Student: Here is the target, a Providencia protein containing a transcriptional regulator Rv0078-like C-terminal domain: MRDAKAVLGDFLAKSNLQCTEQIERLLHQLVQNGVIKSIDTHALAFLINGGLAEAAYWISQGDSQQRLKKSVDAIDMLLSGLLLTKD

And here is the starting nanobody: EVQLVESGGGTVQPGGSLRLSCEVSGTLLSLTRYGWDRQAPGKQRELVATITGNGNTKYADSVKGRFAISRDKDKNTVYLEMNNLKPEDTAVYYCDVLYPSLGTLSLARSWGQGTQVTVSS

The predicted pose of the binder on its target:
């Protein structure tokens, strides 16, 4: 309970289309700032939104503190794999 | 949310060396751009060095060849090795992170409280 709102606040409050559009904009900003490789952000935004939605559901069904931590660590690991841009 | 703890500043003579450290905690640290800014008295804050989660580095021209930024992923700590220090390097140095926030679904930026580096003869 404590950490889900702090970590996922706007995601929990917004519709799927609003979140997908904001995630796409965030991904674009990450490209512009040299954090991630230039990639197709539209498809990726849908995948990330779907994963976050499913993680939020899973978190709500158990020990929310433990599941939140596991979900965030997993998301971080997955997204780091998408950053396979080593100079 | 990202939290920052800086250390390593001090006073050295010209030609000396210092190592700054910044411990970073939070989420999505792999997608975070880490860096150091500095602000000398009477001047605007300037970006000194950056390192991405995948290790790509960039430096201001004024410090190339003298400063090195690095990151220890196991300790979530960013370092700035400063060598051949000059009086013009005197400034407050700030740990600077640019990170994606899932709470706001936006790119956010945070700075530490700063650590003083003084280079004097």
């Amino acid at each position: 309970m404590r950490d889900a709102k702090a970590v996922l606040g706007d995601f929990l409050a917004k519709s799927n289309l609003q979140c997908t559009e904001q995630i796409e904009r965030l991904l674009h900003q990450l490209v512009q700032n040299g954090v991630i490789k230039s990639i197709d952000t539209h498809a990726l935004a849908f995948l990330i939104n779907g994963g976050l939605a499913e993680a939020a559901y899973w978190i709500s069904q158990g020990d929310s503190q433990q599941r939140l931590k596991k979900s965030v660590d997993a998301i971080d690991m997955l997204l780091s794999g998408l950053l396979l841009t080593k100079d | 949310e990202v939290q920052l703890v800086e250390s390593g500043g001090g006073t050295v003579q010209p030609g000396g060396s210092l190592r700054l450290s910044c411990e970073v905690s939070g989420t999505l640290l792999s997608l975070t751009r880490y860096g150091w800014d500095r602000q000398a008295p009477g001047k605007q804050r300037e970006l000194v060095a950056t390192i991405t989660g995948n290790g790509n580095t960039k430096y201001a021209d004024s410090v190339k060849g003298r400063f090195a930024i690095s990151r220890d992923k196991d300790k979530n700590t960013v370092y700035l090795e400063m060598n051949n220090l000059k009086p013009e390097d005197t400034a407050v140095y700030y740990c600077d992170v640019l990170y994606p926030s899932l709470g706001t679904l936006s790119l956010a930026r945070s700075w530490g409280q700063g650590t003083q580096v003084t280079v004097s003869s």

Where do they meet?

Tutor: Mostly on the target's helices. Numbering each chain sequentially, the binder's CDR3 lies against target residues including F11, Q22, L26 and L30, and its CDR1 against D76, L79 and L83. CDR2 is near the target loop from L83 to K86. All structures and binding effects here are computed, not measured, and could be mistaken.

Student: How would you rate L28I, in the binder's CDR1?

Tutor: Neutral, by prediction. Leucine rests against target D76, while isoleucine finds no lasting partner, so that contact seems dispensable. The starting design remains our template.

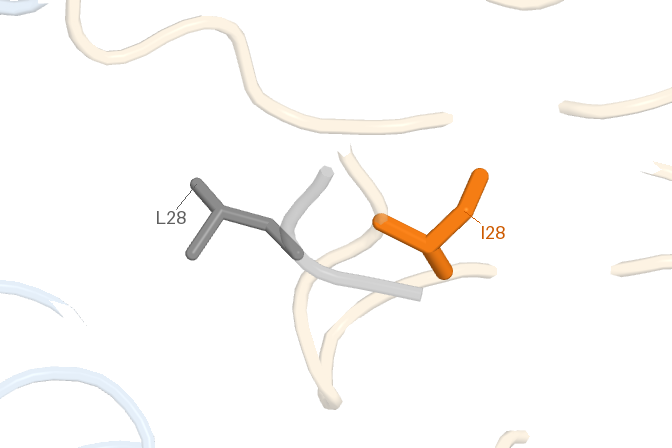
L28I with the old binder overlaid on the new pose, old side chain gray and new orange; target residues, blue elsewhere, are too distant to draw. The close-ups each come from a single predicted structure, whose polar contacts are dashed; the text counts only contacts that most of the models share.

Student: Does L105I, in CDR3, make the binder stickier?

Tutor: No, it is predicted to be less sticky. Leucine nestles against target F11, C19 and Q22; isoleucine touches Q22 and I23 instead. Branching nearer the backbone may fit this largely hydrophobic patch less well.

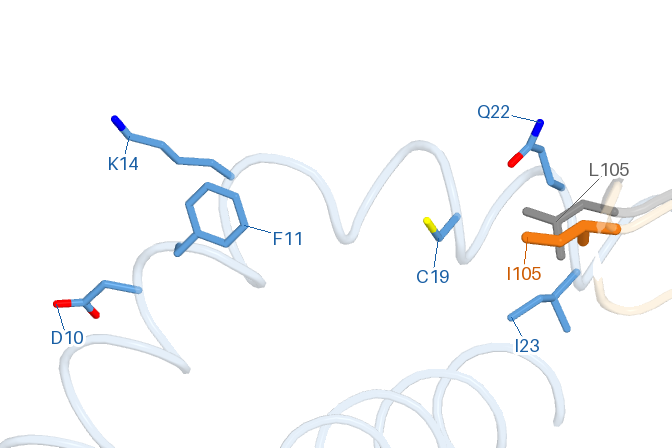
L105I with target F11, C19, Q22 and I23.

Student: Which binds more tightly, the template or the CDR2 variant N54G?

Tutor: The variant, as modelled, so it becomes the template. Both residues only graze the target loop around L83. However, binder N56 gains a hydrogen bond to target L84's backbone, and binder L29 a backbone bond to target D76, though CDR1 loses some packing. Glycine may let CDR2 settle more comfortably.

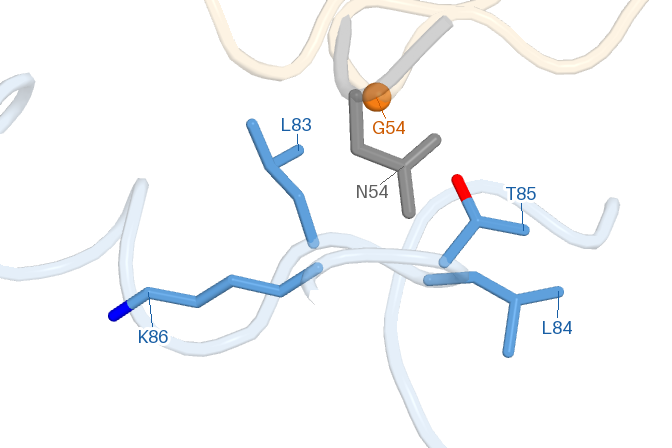
N54G beside target L83, L84, T85 and K86.

Student: Does G54M strengthen, weaken or preserve binding?

Tutor: It weakens it greatly, by this estimate, and no reliable pose emerges. Glycine sits just beside target L83, L84 and T85, perhaps leaving no room for methionine.

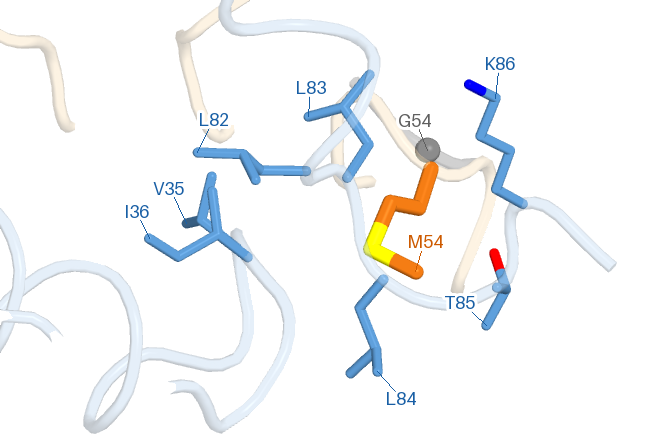
G54M overlaid on the template's pose, near target L83 to K86.

Student: What is your rating of L107K, in CDR3?

Tutor: Very harmful, the prediction says, leaving no trustworthy pose. Leucine lies against target L26, Q29 and L30, and lysine would presumably bring an unpaired charge onto that greasy surface.

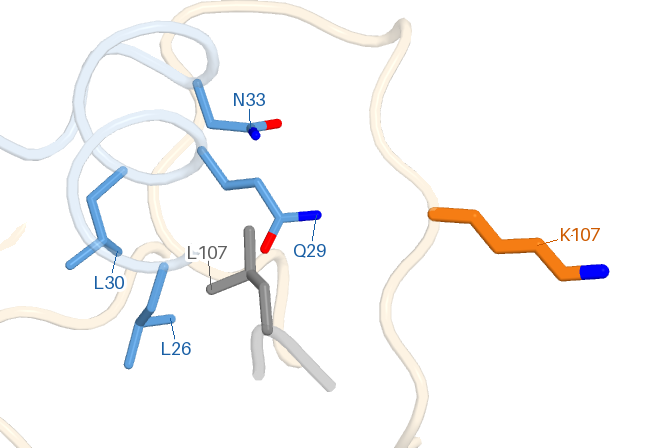
L107K overlaid on the template's pose, with target L26, Q29 and L30.

Student: Is the binder stickier with S106D next door?

Tutor: No, about equally sticky in the model. Serine brushes target L26, and aspartate brushes L26 and Q29. The side chain probably stays exposed enough to tolerate a charge.

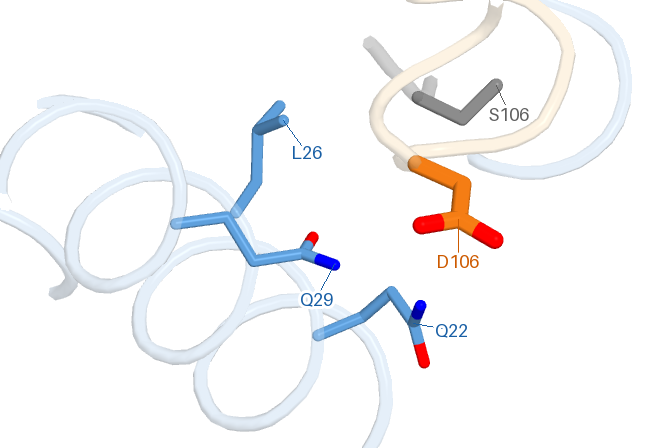
S106D with target Q22, L26 and Q29.

Student: Compare L105F with the template: which holds tighter?

Tutor: The template, by prediction. Its leucine touches target C19, Q22 and I23, whereas phenylalanine keeps only the latter two. The flat, bulky ring may not reach the same recess.

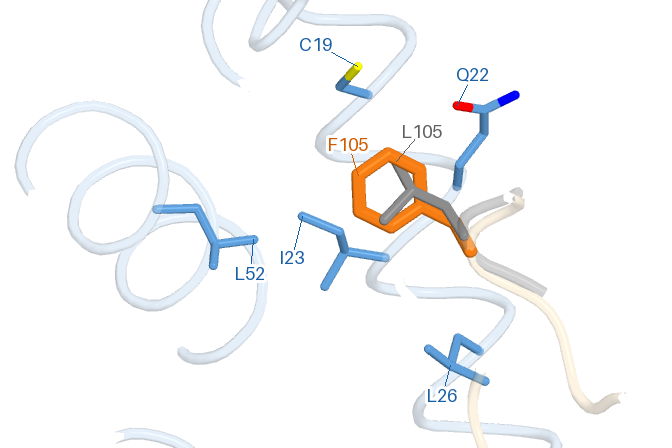
L105F with target C19, Q22 and I23.

Student: What is your best estimate for L107V?

Tutor: It weakens predicted binding. Valine keeps target Q29 and L30 and adds a backbone hydrogen bond to Q29, but loses L26. It seems too short to span the patch.

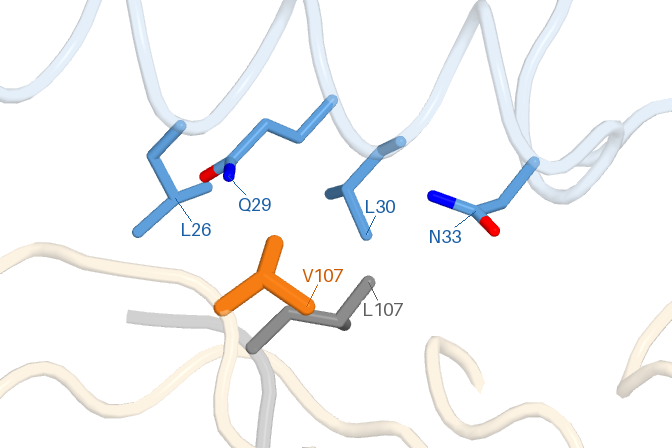
L107V with target L26, Q29 and L30.

Student: How does P100W, also in CDR3, rate?

Tutor: Severely harmful, as computed, with no dependable pose. Proline sits against target L26 and restrains the binder's loop. Tryptophan could crowd that contact, loosen the loop, or both.

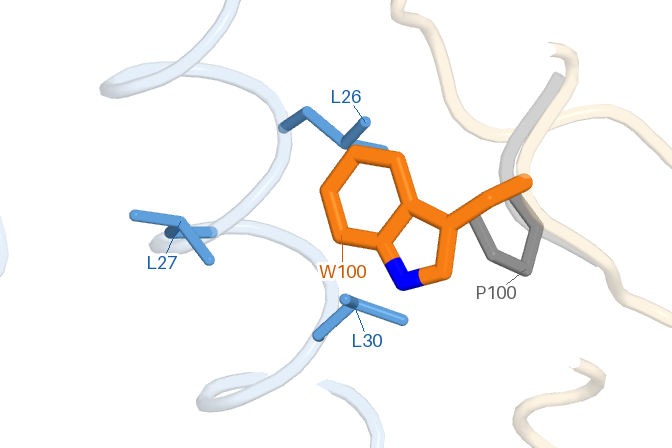
P100W overlaid on the template's pose, with target L26, L27 and L30.

Student: Does S106P add stickiness?

Tutor: No, the binder is predicted to be far less sticky, and its placement becomes uncertain. Serine hardly meets target L26, so lost contact explains little. Proline may distort the backbone between binder L105 and L107.

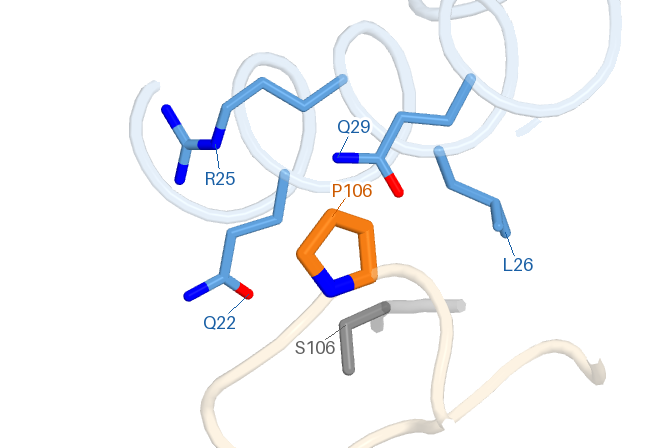
S106P with target Q22, R25, L26 and Q29.

Student: Between L105D and the template, which binds better?

Tutor: The template, as modelled. Aspartate forms a salt bridge with target R25, and new backbone hydrogen bonds reach target Q29. But it gives up target C19 and I23, while binder P100 and L107 both lose target L26. The polar gains apparently cannot repay that hydrophobic packing.

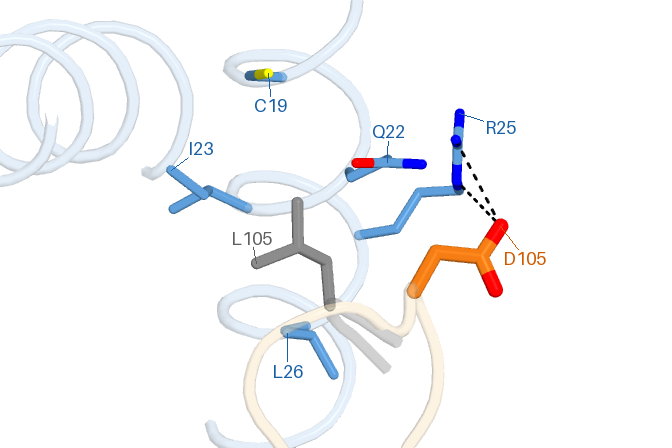
L105D with target C19, Q22, I23, R25 and L26.

Student: Would you expect S106T to strengthen, weaken or preserve binding?

Tutor: Preserve it, by this estimate. Threonine skims target L26 just as serine does, so its extra methyl seems to matter little.

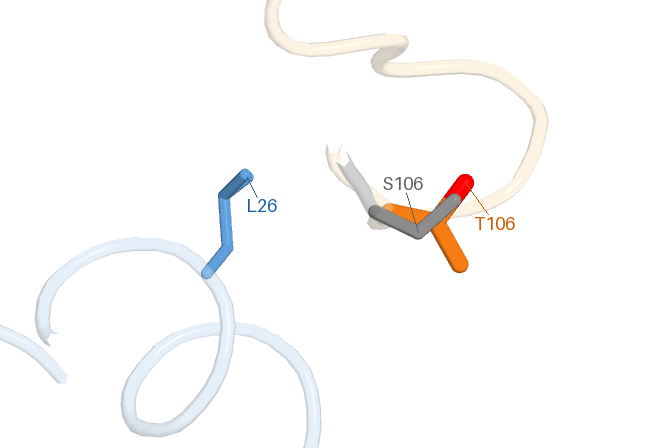
S106T beside target L26.

Student: Rate N56I, in CDR2.

Tutor: Beneficial, by prediction, and we carry it forward with N54G. Asparagine's hydrogen bond to target L84's backbone gives way to isoleucine lying along L84, T85 and K86. Covering their nonpolar parts is plausibly worth more than that bond.

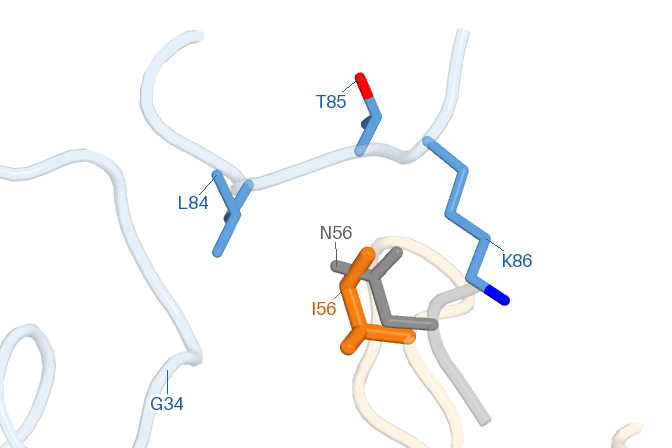
N56I with target L84, T85 and K86.

Student: Does L29Q, in CDR1, make it stickier?

Tutor: No, less sticky in the model. Either residue hydrogen-bonds to target D76 through its backbone. Binder T27 loses target V72, but binder S30 gains contacts, so the interface gives no clear explanation. Leucine may help shape the loop.

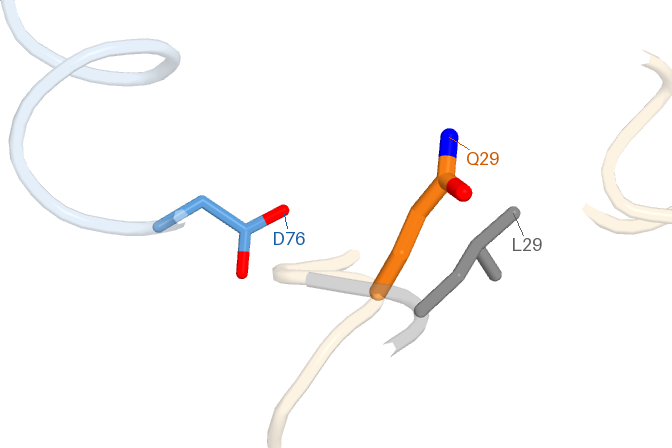
L29Q beside target D76.

Student: Which binds more tightly, S30N or the template?

Tutor: Neither; their predictions look equivalent. Asparagine keeps the backbone hydrogen bond to target D76 and trades serine's other bond to D76 for one to target S80, seemingly an even exchange. Serine stays.

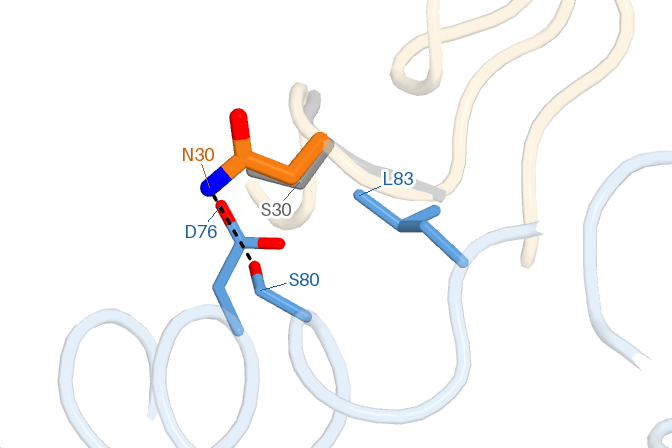
S30N with target D76, S80 and L83.

Student: What is your estimate for T32V, in CDR1?

Tutor: It strengthens predicted binding and joins the template. Threonine has no stable partner, and valine only grazes target V35. Its neighbour, binder L31, gains target L30 and I36, while CDR1 contacts around target V72 and D76 are lost or rearranged. Replacing the hydroxyl with a methyl may help indirectly, by seating L31 better.

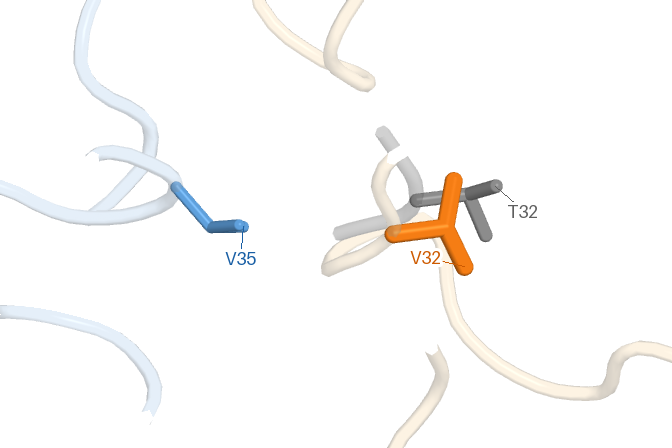
T32V beside target V35.

Student: How would you rate L107F?

Tutor: Very harmful, as predicted. The binder adopts a different pose, with phenylalanine against target residues including L52, I59 and I75 instead of leucine's L26, Q29 and L30. The ring probably fits the original site poorly.

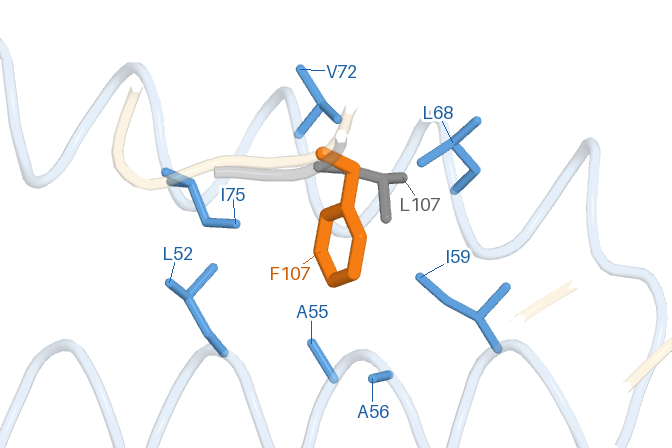
L107F with the old binder overlaid on the new pose, among target L52, A55, A56, I59, L68 and I75.

Student: Is G53S, in CDR2, stickier?

Tutor: No, it is computed to be less sticky. Serine presses on target L83, which glycine only brushes, so added contact is no guarantee of improvement. The loop may need glycine's small size or backbone freedom.

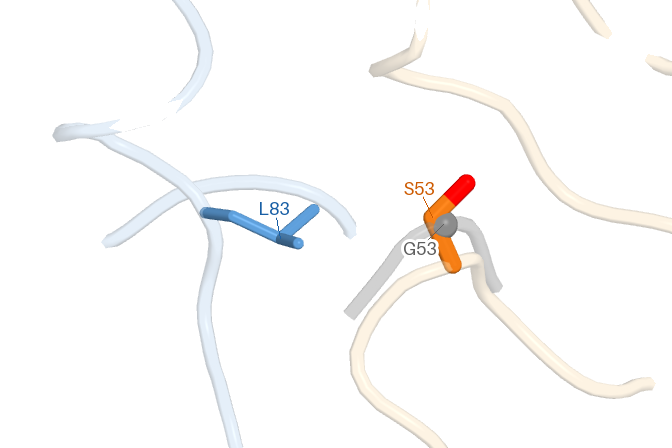
G53S beside target L83.

Student: And G54D against the template?

Tutor: The template is predicted to bind far more tightly. Aspartate leans on target L83 but loses glycine's light contact with L84 and T85. Asparagine, methionine and aspartate all trail glycine here, suggesting that a side chain gets in the way; a charge beside leucine may add to the cost.

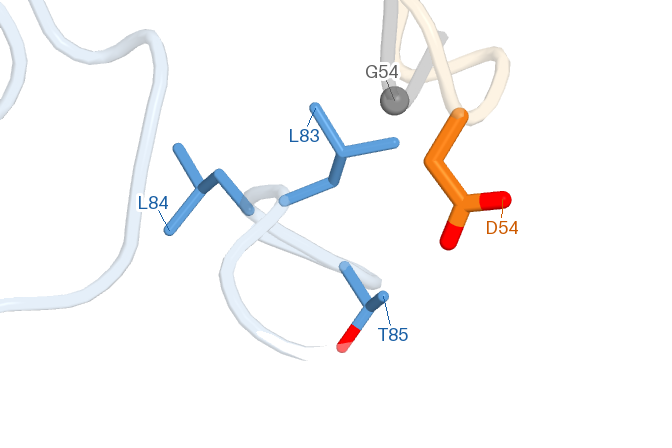
G54D with target L83, L84 and T85.

Student: Which design comes out best overall?

Tutor: The one carrying T32V, N54G and N56I, with a confidently modelled interface and far better predicted binding than the start: EVQLVESGGGTVQPGGSLRLSCEVSGTLLSLVRYGWDRQAPGKQRELVATITGGGITKYADSVKGRFAISRDKDKNTVYLEMNNLKPEDTAVYYCDVLYPSLGTLSLARSWGQGTQVTVSS

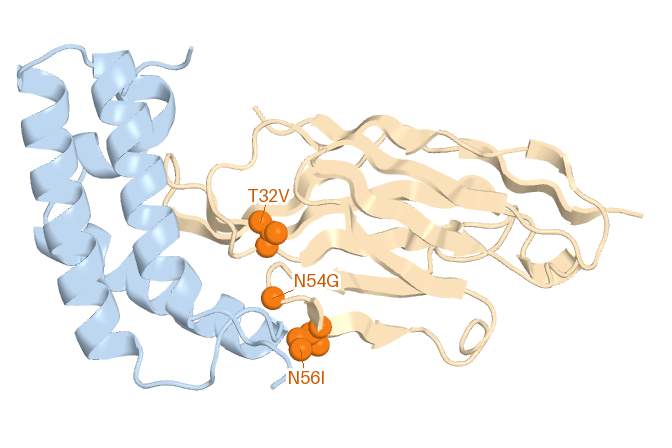
The final complex, target pale blue and binder pale orange, with the changed side chains as orange spheres.

Student: So what does this target want from a binder?

Tutor: The predictions favor well-fitted hydrophobic side chains. In CDR3, that means leucine at 105 against target F11, C19, Q22 and I23, leucine at 107 against target L26, Q29 and L30, and proline at 100 against target L26. Binder G103 adds backbone hydrogen bonds with target V7 and D10.

In CDR2, they favor glycines at 53 and 54, with isoleucine at 56 along target L84 to K86. In CDR1, they favor leucine at 29, valine at 32 beside L31, which covers target L30, I36, L79 and L83, and serine or asparagine at 30 to hydrogen-bond with target D76.

Binder positions 28 and 106 look more forgiving, apart from proline at 106. The predictions argue against charges, aromatic rings or branching near the backbone at 105 and 107, tryptophan at 100, and side chains at 53 or 54.